Substitutions in an antibody against a transcriptional repressor

The target is a transcriptional repressor from Eubacteriales, or possibly one domain of it.

Target sequence: MQRQTPQRRAILSVVSAASSPLTAEQVYGAVTEAFPHLALTTVYRGLDAYVDAGLVRRSIYDDGVARYEIAAEHRHFLTCTRCKKSVPLSVCPFEQLEEQLVRETGFQISGHKMEFFGLCPDCAERNEREG

The binder is an antibody Fv with this starting sequence: VH: QVQLVQSGAEVKKPGASVKVSCKASGYTFTDYDISWVRQAPGQGLEWMGVISYGGSTNYAQKLQGRVTMTTDTSTSTAYMELRSLRSDDTAVYYCARNIVKIFSVWGQGTTVTVSS VL: DIQMTQSPSSLSASVGDRVTITCRASEDIYPLLSWYQQKPGKAPKLLIYAAEFRPTGVPSRFSGSGSGTDFTLTISSLQPEDFATYYCQQIKGNGTFGQGTKLEIK

The predicted pose of the binder on its target:
């Protein structure tokens, strides 16, 4: 993307600032702070354009709702299925594997997808009390 | 329209605890996070932590073990509790609504004074 | 944690002056920086987010720029209501603030 509208840059900046993947509605809420008349459909188009360009990754979560994150971000998340808290892993377990695959195959690897779902300690404790 | 209204000023002794409330109105409480920021007299802003509506939290490292943030979605209220108070915890405590740490709406502040 | 350093720590200026305040991050934070204005006894007010975007209701004399580690807030023609303390905040990580820049009447 050599040239971006201000609205497109704002969409990318909001996604880039997130500690965890965002829904389009969350992106919309942040972007409309500066662009109050921006249509939600424009946010979807911008996100789709960034997905098509490989800058943003779209994933469908277990609640059926799409979420967006920076594709170049090399992070893996643990997501609580109850409270939706996401905690990043401190180390990518696949870095050595990707380096080995590049050496063996000659592929230019652009990424991988790995996410974990479960109960965070607080929600697991509440579940044991309630169950 | 969009408002965060905090509980009133508190005076505490060292070693006590304080719990500050932050009541939200004018928006869908579950769509935003609540962050807490404090400011000691004559000093700058210090981020304390964030809580999502569902209870997940991230605290500033220096406050780990002393701070607890909670929400009550039925009343659209966030709470911040700071334990084992010291004199250097004297500050104005703010709540702020945010997505991605963009603090567009702030509460009015709650002064907490810790003195013997 | 990402360290944020503001310059200057204070300055004096007259109404109508052009004022520039800078903020430096200890690491690359892309354009992920916000600016706040705070008047005595009041909560901070968001002026700029993601380095350049001005929320509705913030006067156009406020502008922000920068990426990487070096960021600026500019007030193009200072007004009486602009005498306040200004904070930058990085929003790449946990949201740490700079130490503040106090803007005083000359």

The site lies near the target's N terminus. One helix presents R9, A10, S13, V14 and A17, a loop carries S20 and L22, and a second helix presents Q26, A30, E33 and A34, followed by F35. Binder residues take the prefix H: or L: for the heavy or light chain, and target residues take none. Numbering is sequential along each chain.

Nothing here has been measured: every structure and every effect on binding is predicted. Each mutant is made from, and compared with, the working design, meaning the best one so far.

1. H:S104->I replaces a CDR-H3 serine that hydrogen bonds to E33. After this substitution, the binder is predicted to hold the target more loosely than the starting design does, so serine stays. The mutant cannot be placed reliably on the target. Isoleucine has no hydroxyl to offer, and its hydrocarbon is probably a poor neighbor for the carboxylate.

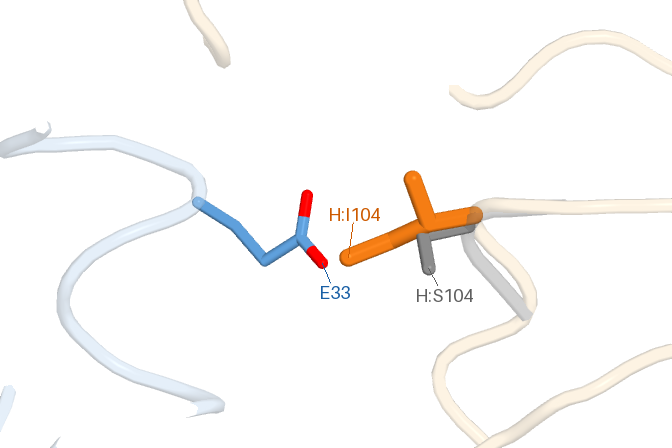
H:S104->I beside E33, overlaid on the earlier pose, with the old side chain gray, the new one orange and the target blue. These views use one predicted model apiece and draw its polar contacts as dashes; the description keeps to bonds found in a majority of the models.

2. H:Y53->F + H:V100->A + L:P31->F alters three loops. H:Y53 in CDR-H2 has no steady partner, H:V100 in CDR-H3 rests on A17, A18 and L22, and L:P31 in CDR-L1 grazes S13. The predicted outcome is a gain in binding, and this becomes the working design. The pose shifts: H:A100 meets V14, A17 and A18, H:I99 reaches L22 and H:I102 reaches A30, while L:Y49 loses hydrogen bonds to the target backbone. Neither phenylalanine makes much contact. The smaller alanine may let CDR-H3 settle closer, though no substitution is isolated here.

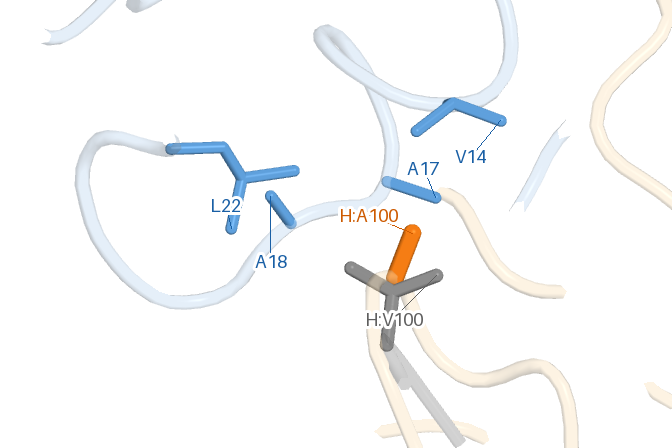
H:V100->A with V14, A17, A18 and L22.

3. L:L32->I + L:A50->D + L:R54->L changes a CDR-L1 leucine lying against S13 and S16, and CDR-L2 residues that skim S13 and A34, respectively. This mutant is expected to engage the target far less tightly than the working design and is dropped. No dependable pose emerges. A branch near the backbone or a new charge might fit poorly against the helix around S13.

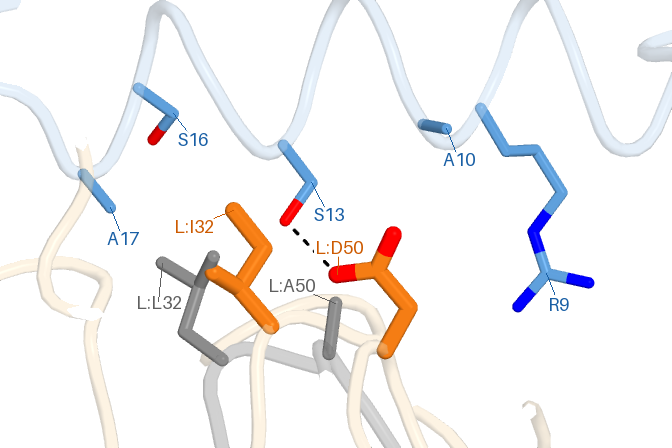
L:L32->I + L:A50->D near R9, S13, S16 and A17.

4. H:D31->T + L:F53->Y + L:I91->P involves three contact residues. H:D31 in CDR-H1 hydrogen bonds through its backbone to Q26, L:F53 in CDR-L2 lies among P6, R9, A10, A34 and F35, and L:I91 in CDR-L3 touches A17. The combination strongly disfavors predicted binding and is discarded. Its contacts are uncertain, but a hydroxyl in a largely nonpolar patch, or a proline constraining CDR-L3, could be responsible.

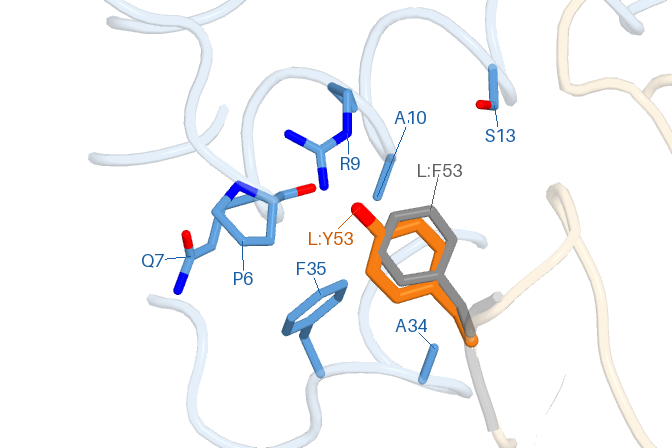
L:F53->Y among P6, R9, A10, A34 and F35, overlaid on the earlier pose.

5. L:P55->I replaces a CDR-L2 proline that only brushes E33 and A34. After the substitution, the binder is predicted to hold on far more tightly, and it becomes the working design. L:I55 sits against E33, while L:F53 loses A34. Isoleucine may cover the nonpolar stem of the glutamate, or removing proline may relax the loop. The modest contact changes alone do not explain so large a gain.

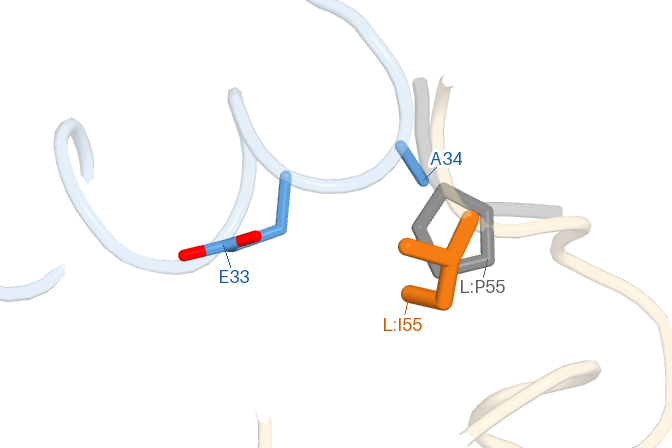
L:P55->I beside E33 and A34.

6. H:S104->T adds a methyl group to the serine that hydrogen bonds to E33. The computed outcome is no real change in binding, so serine stays. Threonine makes only glancing contact with E33, which suggests that this particular hydrogen bond is dispensable when the side chain remains small and polar.

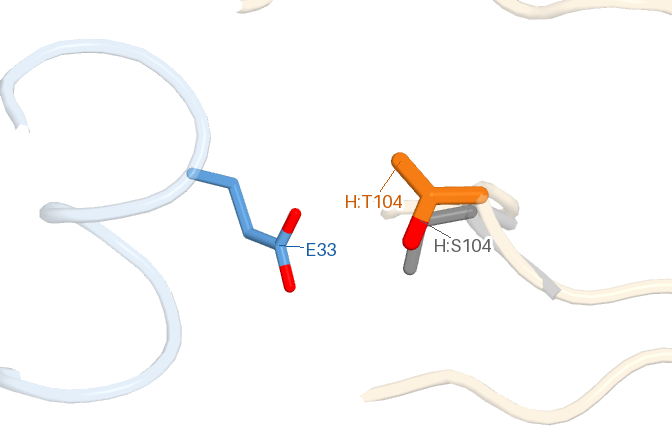
H:S104->T beside E33.

7. H:F53->H + H:A100->S + H:S104->K + L:I55->Y spans the site. In the working design, H:F53 now lies against S20, L22 and Q26, H:A100 meets V14, A17 and A18, and the other two contact E33. The mutant is predicted to engage the target far less tightly and is set aside. Its placement is unresolved. Polar groups at nonpolar contacts may be costly, and any attraction between lysine and E33 seems insufficient to compensate.

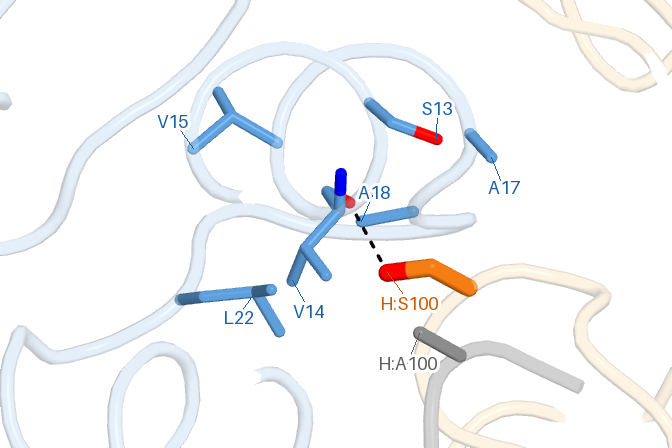
H:A100->S with V14, A17, A18 and L22.

8. H:A100->T enlarges the alanine facing V14, A17 and A18. This alone strongly disfavors modelled binding, so alanine remains. Threonine keeps the same neighbors, but H:D31 loses its bond to Q26 and H:F53 leaves S20, while H:I99 picks up Q26. A branched, polar side chain probably fits this snug nonpolar spot badly and displaces nearby loops.

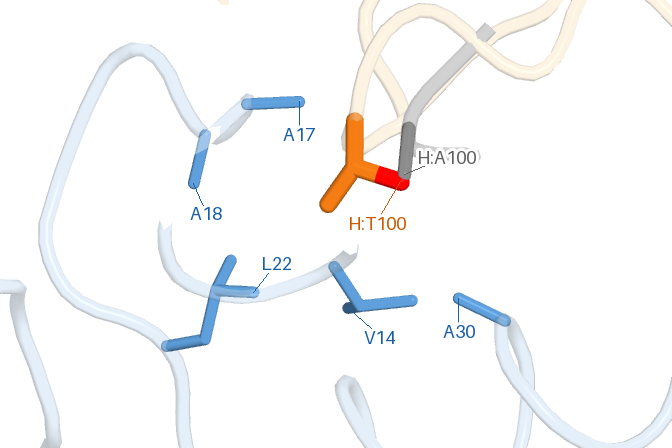
H:A100->T with V14, A17, A18, L22 and A30.

9. H:D33->N + H:F53->I + L:Y49->T changes a CDR-H1 aspartate grazing S19, the ring against S20, L22 and Q26, and a framework tyrosine touching V14. Afterward, the binder is expected to hold on far more loosely, and the working design stands. There is no trustworthy pose to inspect, but shrinking both aromatic residues plausibly leaves gaps in the interface.

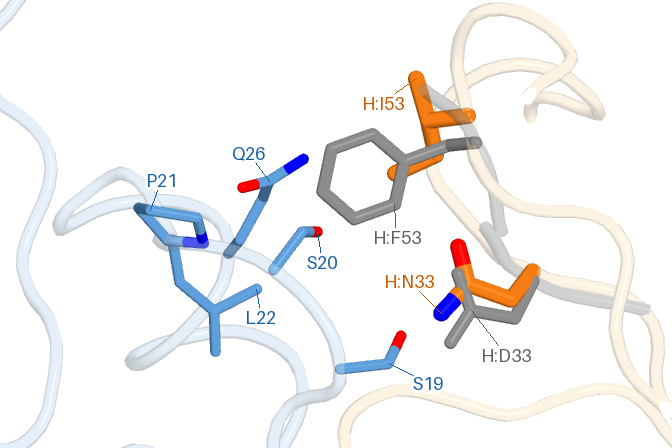
H:F53->I + H:D33->N near S19, S20, L22 and Q26.

10. L:F53->I replaces the ring that contacts P6, R9, A10 and F35. The predicted outcome is essentially unchanged binding, and phenylalanine is retained. Isoleucine loses P6 but keeps the rest, and adjustments elsewhere include a hydrogen bond from H:D33 to S19. This patch appears to accept nonpolar bulk with or without a ring.

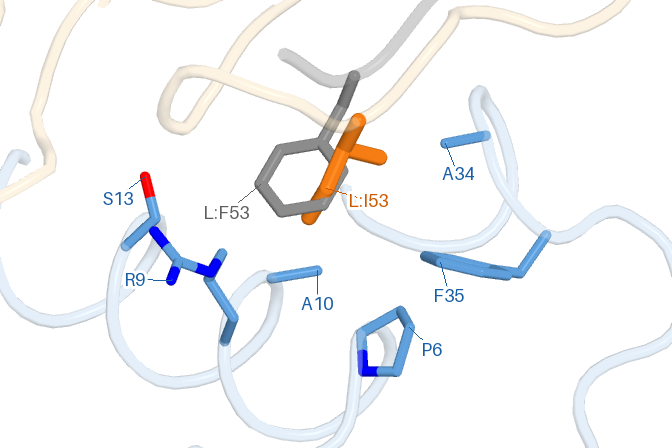
L:F53->I among P6, R9, A10 and F35.

11. H:D31->E + H:D33->F + H:F53->W + L:F31->Y enlarges four residues. In order, the originals bond to Q26, skim S19, rest on S20, L22 and Q26, and touch L12 and S13. The mutant is computed to engage the target about as tightly as the working design and is not kept. H:E31 preserves the backbone bond, H:F33 brushes S20, and H:W53 leaves its patch for a faint contact with C83. L:Y31 keeps S13 and hydrogen bonds to S16, so gains may offset losses.

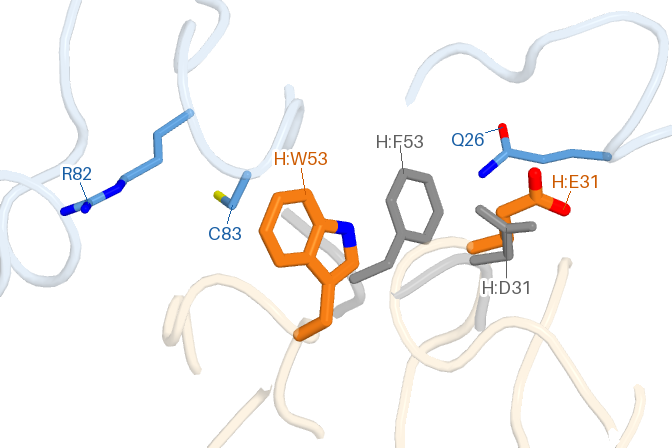
H:F53->W + H:D31->E with Q26, R82 and C83, the earlier binder overlaid on the new pose.

12. H:G54->N + H:I102->L + H:S104->T + L:I91->V changes a CDR-H2 glycine with no steady partner, a CDR-H3 isoleucine against A30 and E33, the serine bonded to E33, and the isoleucine on A17. Together they favor predicted binding, and all four enter the working design. H:N54 hydrogen bonds to S20, while H:L102, H:T104 and L:V91 rest on A30, E33 and A17, respectively. L:Y49 regains its bond to the V31 backbone. The added hydrogen bonds are a plausible source of the gain, but the credit belongs to the set.

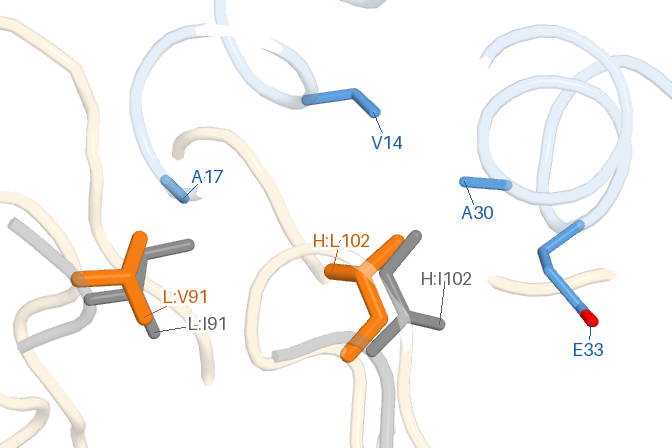
H:I102->L + L:I91->V with V14, A17, A30 and E33.

13. H:T104->N replaces the threonine resting against E33. After this substitution, the binder is predicted to hold on about as tightly as before, so threonine stays. Asparagine hydrogen bonds to E33 without a clear benefit, perhaps because the bond merely replaces one that the glutamate would make with water.

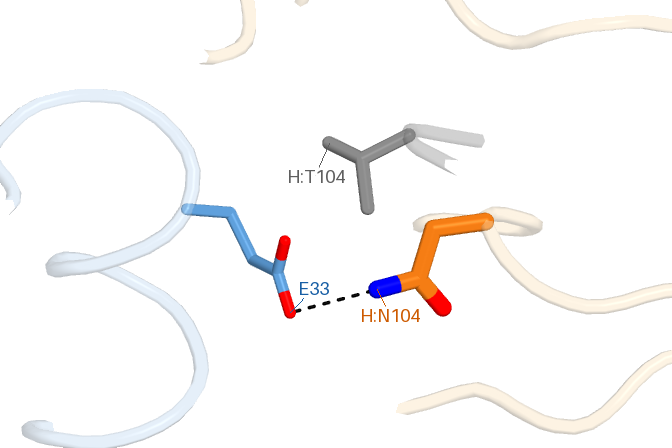
H:T104->N beside E33.

14. H:N54->H + H:I99->L + L:F31->D + L:V91->A changes the asparagine bonded to S20, the CDR-H3 isoleucine on L22 and A30, the ring on L12 and S13, and the valine on A17. The modelled outcome is no appreciable change in binding, and none is carried forward. L:D31 forms a salt bridge with R9 and a hydrogen bond to S13, and H:R97 pairs with E33. Meanwhile CDR-H2 loses contacts with S20 and L22, H:L99 moves to Q26, and L:A91 scarcely reaches A17. New charge pairs seem to balance the lost contacts.

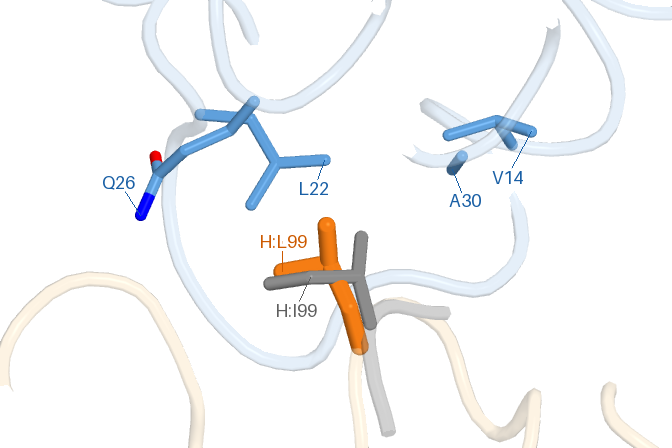
H:I99->L with V14, L22, Q26 and A30.

15. H:D31->E + H:I99->F + L:L32->A + L:R54->K alters the aspartate bonded to Q26, the isoleucine on L22 and A30, the leucine on S13 and S16, and an arginine at the edge of E33 and A34. The mutant is predicted to engage the target far less tightly and is dropped. With no settled pose, the cause is uncertain. Phenylalanine may crowd the space by L22, and alanine may leave the first helix poorly covered.

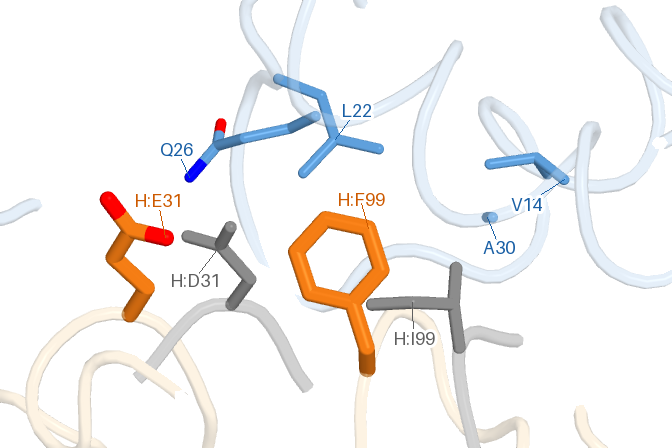
H:I99->F + H:D31->E with V14, L22, Q26 and A30.

16. L:F53->D puts a charge in place of the ring among P6, R9, A10 and F35. It disfavors predicted binding, so phenylalanine stays. Aspartate forms a salt bridge with R9 and still touches F35, but loses P6 and A10. Since isoleucine is tolerated here, the likely cost is lost nonpolar contact, which the salt bridge does not repay.

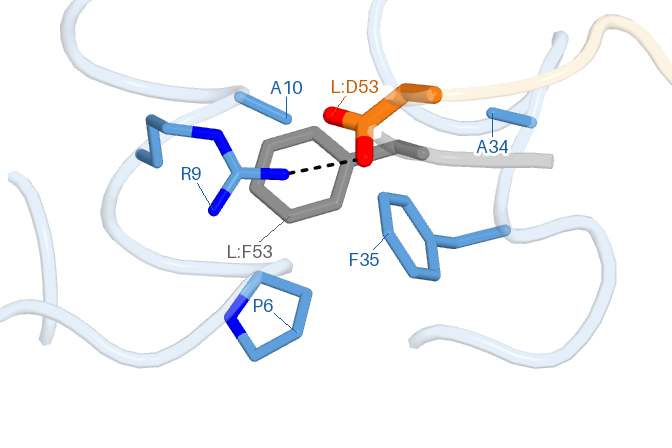
L:F53->D among P6, R9, A10, A34 and F35.

17. H:S56->G + H:R97->L + H:A100->L + H:K101->R changes a CDR-H2 serine bonded to S20 and three CDR-H3 residues. H:R97 grazes E33, H:A100 meets V14 and A17, and H:K101 hydrogen bonds to the A17 backbone. Afterward, the binder is expected to hold on far more loosely, and the mutant is discarded. It has no reliable placement. Crowding by H:L100 would be consistent with the threonine result, though the other substitutions may contribute.

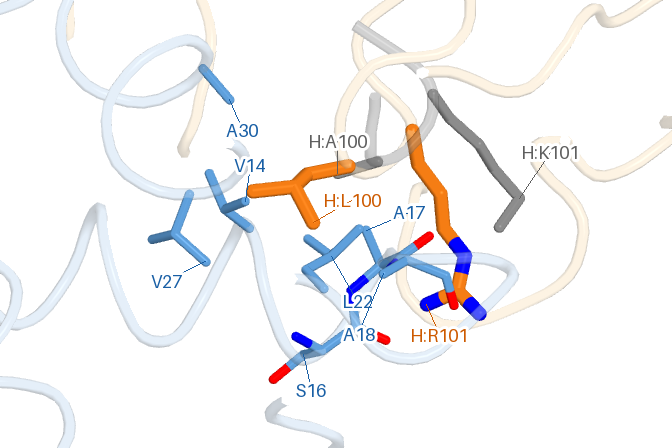
H:A100->L + H:K101->R near V14, A17, A18 and L22, overlaid on the earlier pose.

The best design overall is mutant 12, which is predicted to bind far better than the start. It carries H:Y53->F + H:G54->N + H:V100->A + H:I102->L + H:S104->T + L:P31->F + L:P55->I + L:I91->V.

Final sequence: VH: QVQLVQSGAEVKKPGASVKVSCKASGYTFTDYDISWVRQAPGQGLEWMGVISFNGSTNYAQKLQGRVTMTTDTSTSTAYMELRSLRSDDTAVYYCARNIAKLFTVWGQGTTVTVSS VL: DIQMTQSPSSLSASVGDRVTITCRASEDIYFLLSWYQQKPGKAPKLLIYAAEFRITGVPSRFSGSGSGTDFTLTISSLQPEDFATYYCQQVKGNGTFGQGTKLEIK

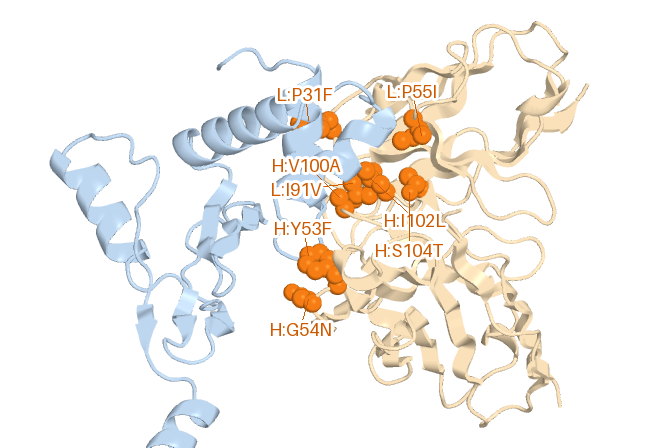
The final complex, with the target pale blue, the binder pale orange and the side chains that differ from the start as orange spheres.

Against this target, the predictions favor a close nonpolar fit edged with hydrogen bonds. Single substitutions give the clearest preferences: alanine at H:100 against V14 and A17, isoleucine over proline at L:55 beside E33, and phenylalanine or isoleucine at L:53 against R9, A10 and F35. At H:104, also facing E33, the small polar residues serine, threonine and asparagine do about equally well.

Other preferences rest on combined substitutions and are less certain. The favored design places aliphatic residues at H:99 and H:102 around A30, at L:32 on S13 and S16, and at L:91 on A17. H:F53 covers L22 and Q26, while H:S52, H:N54 and H:S56 hydrogen bond to S20. L:Y49, L:T56 and H:K101 bond to the target backbone, and L:E52 pairs with R9. L:31 appears more permissive, accepting an aromatic ring or aspartate alongside other changes.

The predictions argue against enlarging H:A100, putting isoleucine at H:104, or trading the nonpolar contact at L:53 for a salt bridge. Sets that shrink L:Y49 or L:L32 also fare badly, so those side chains are safer left in place.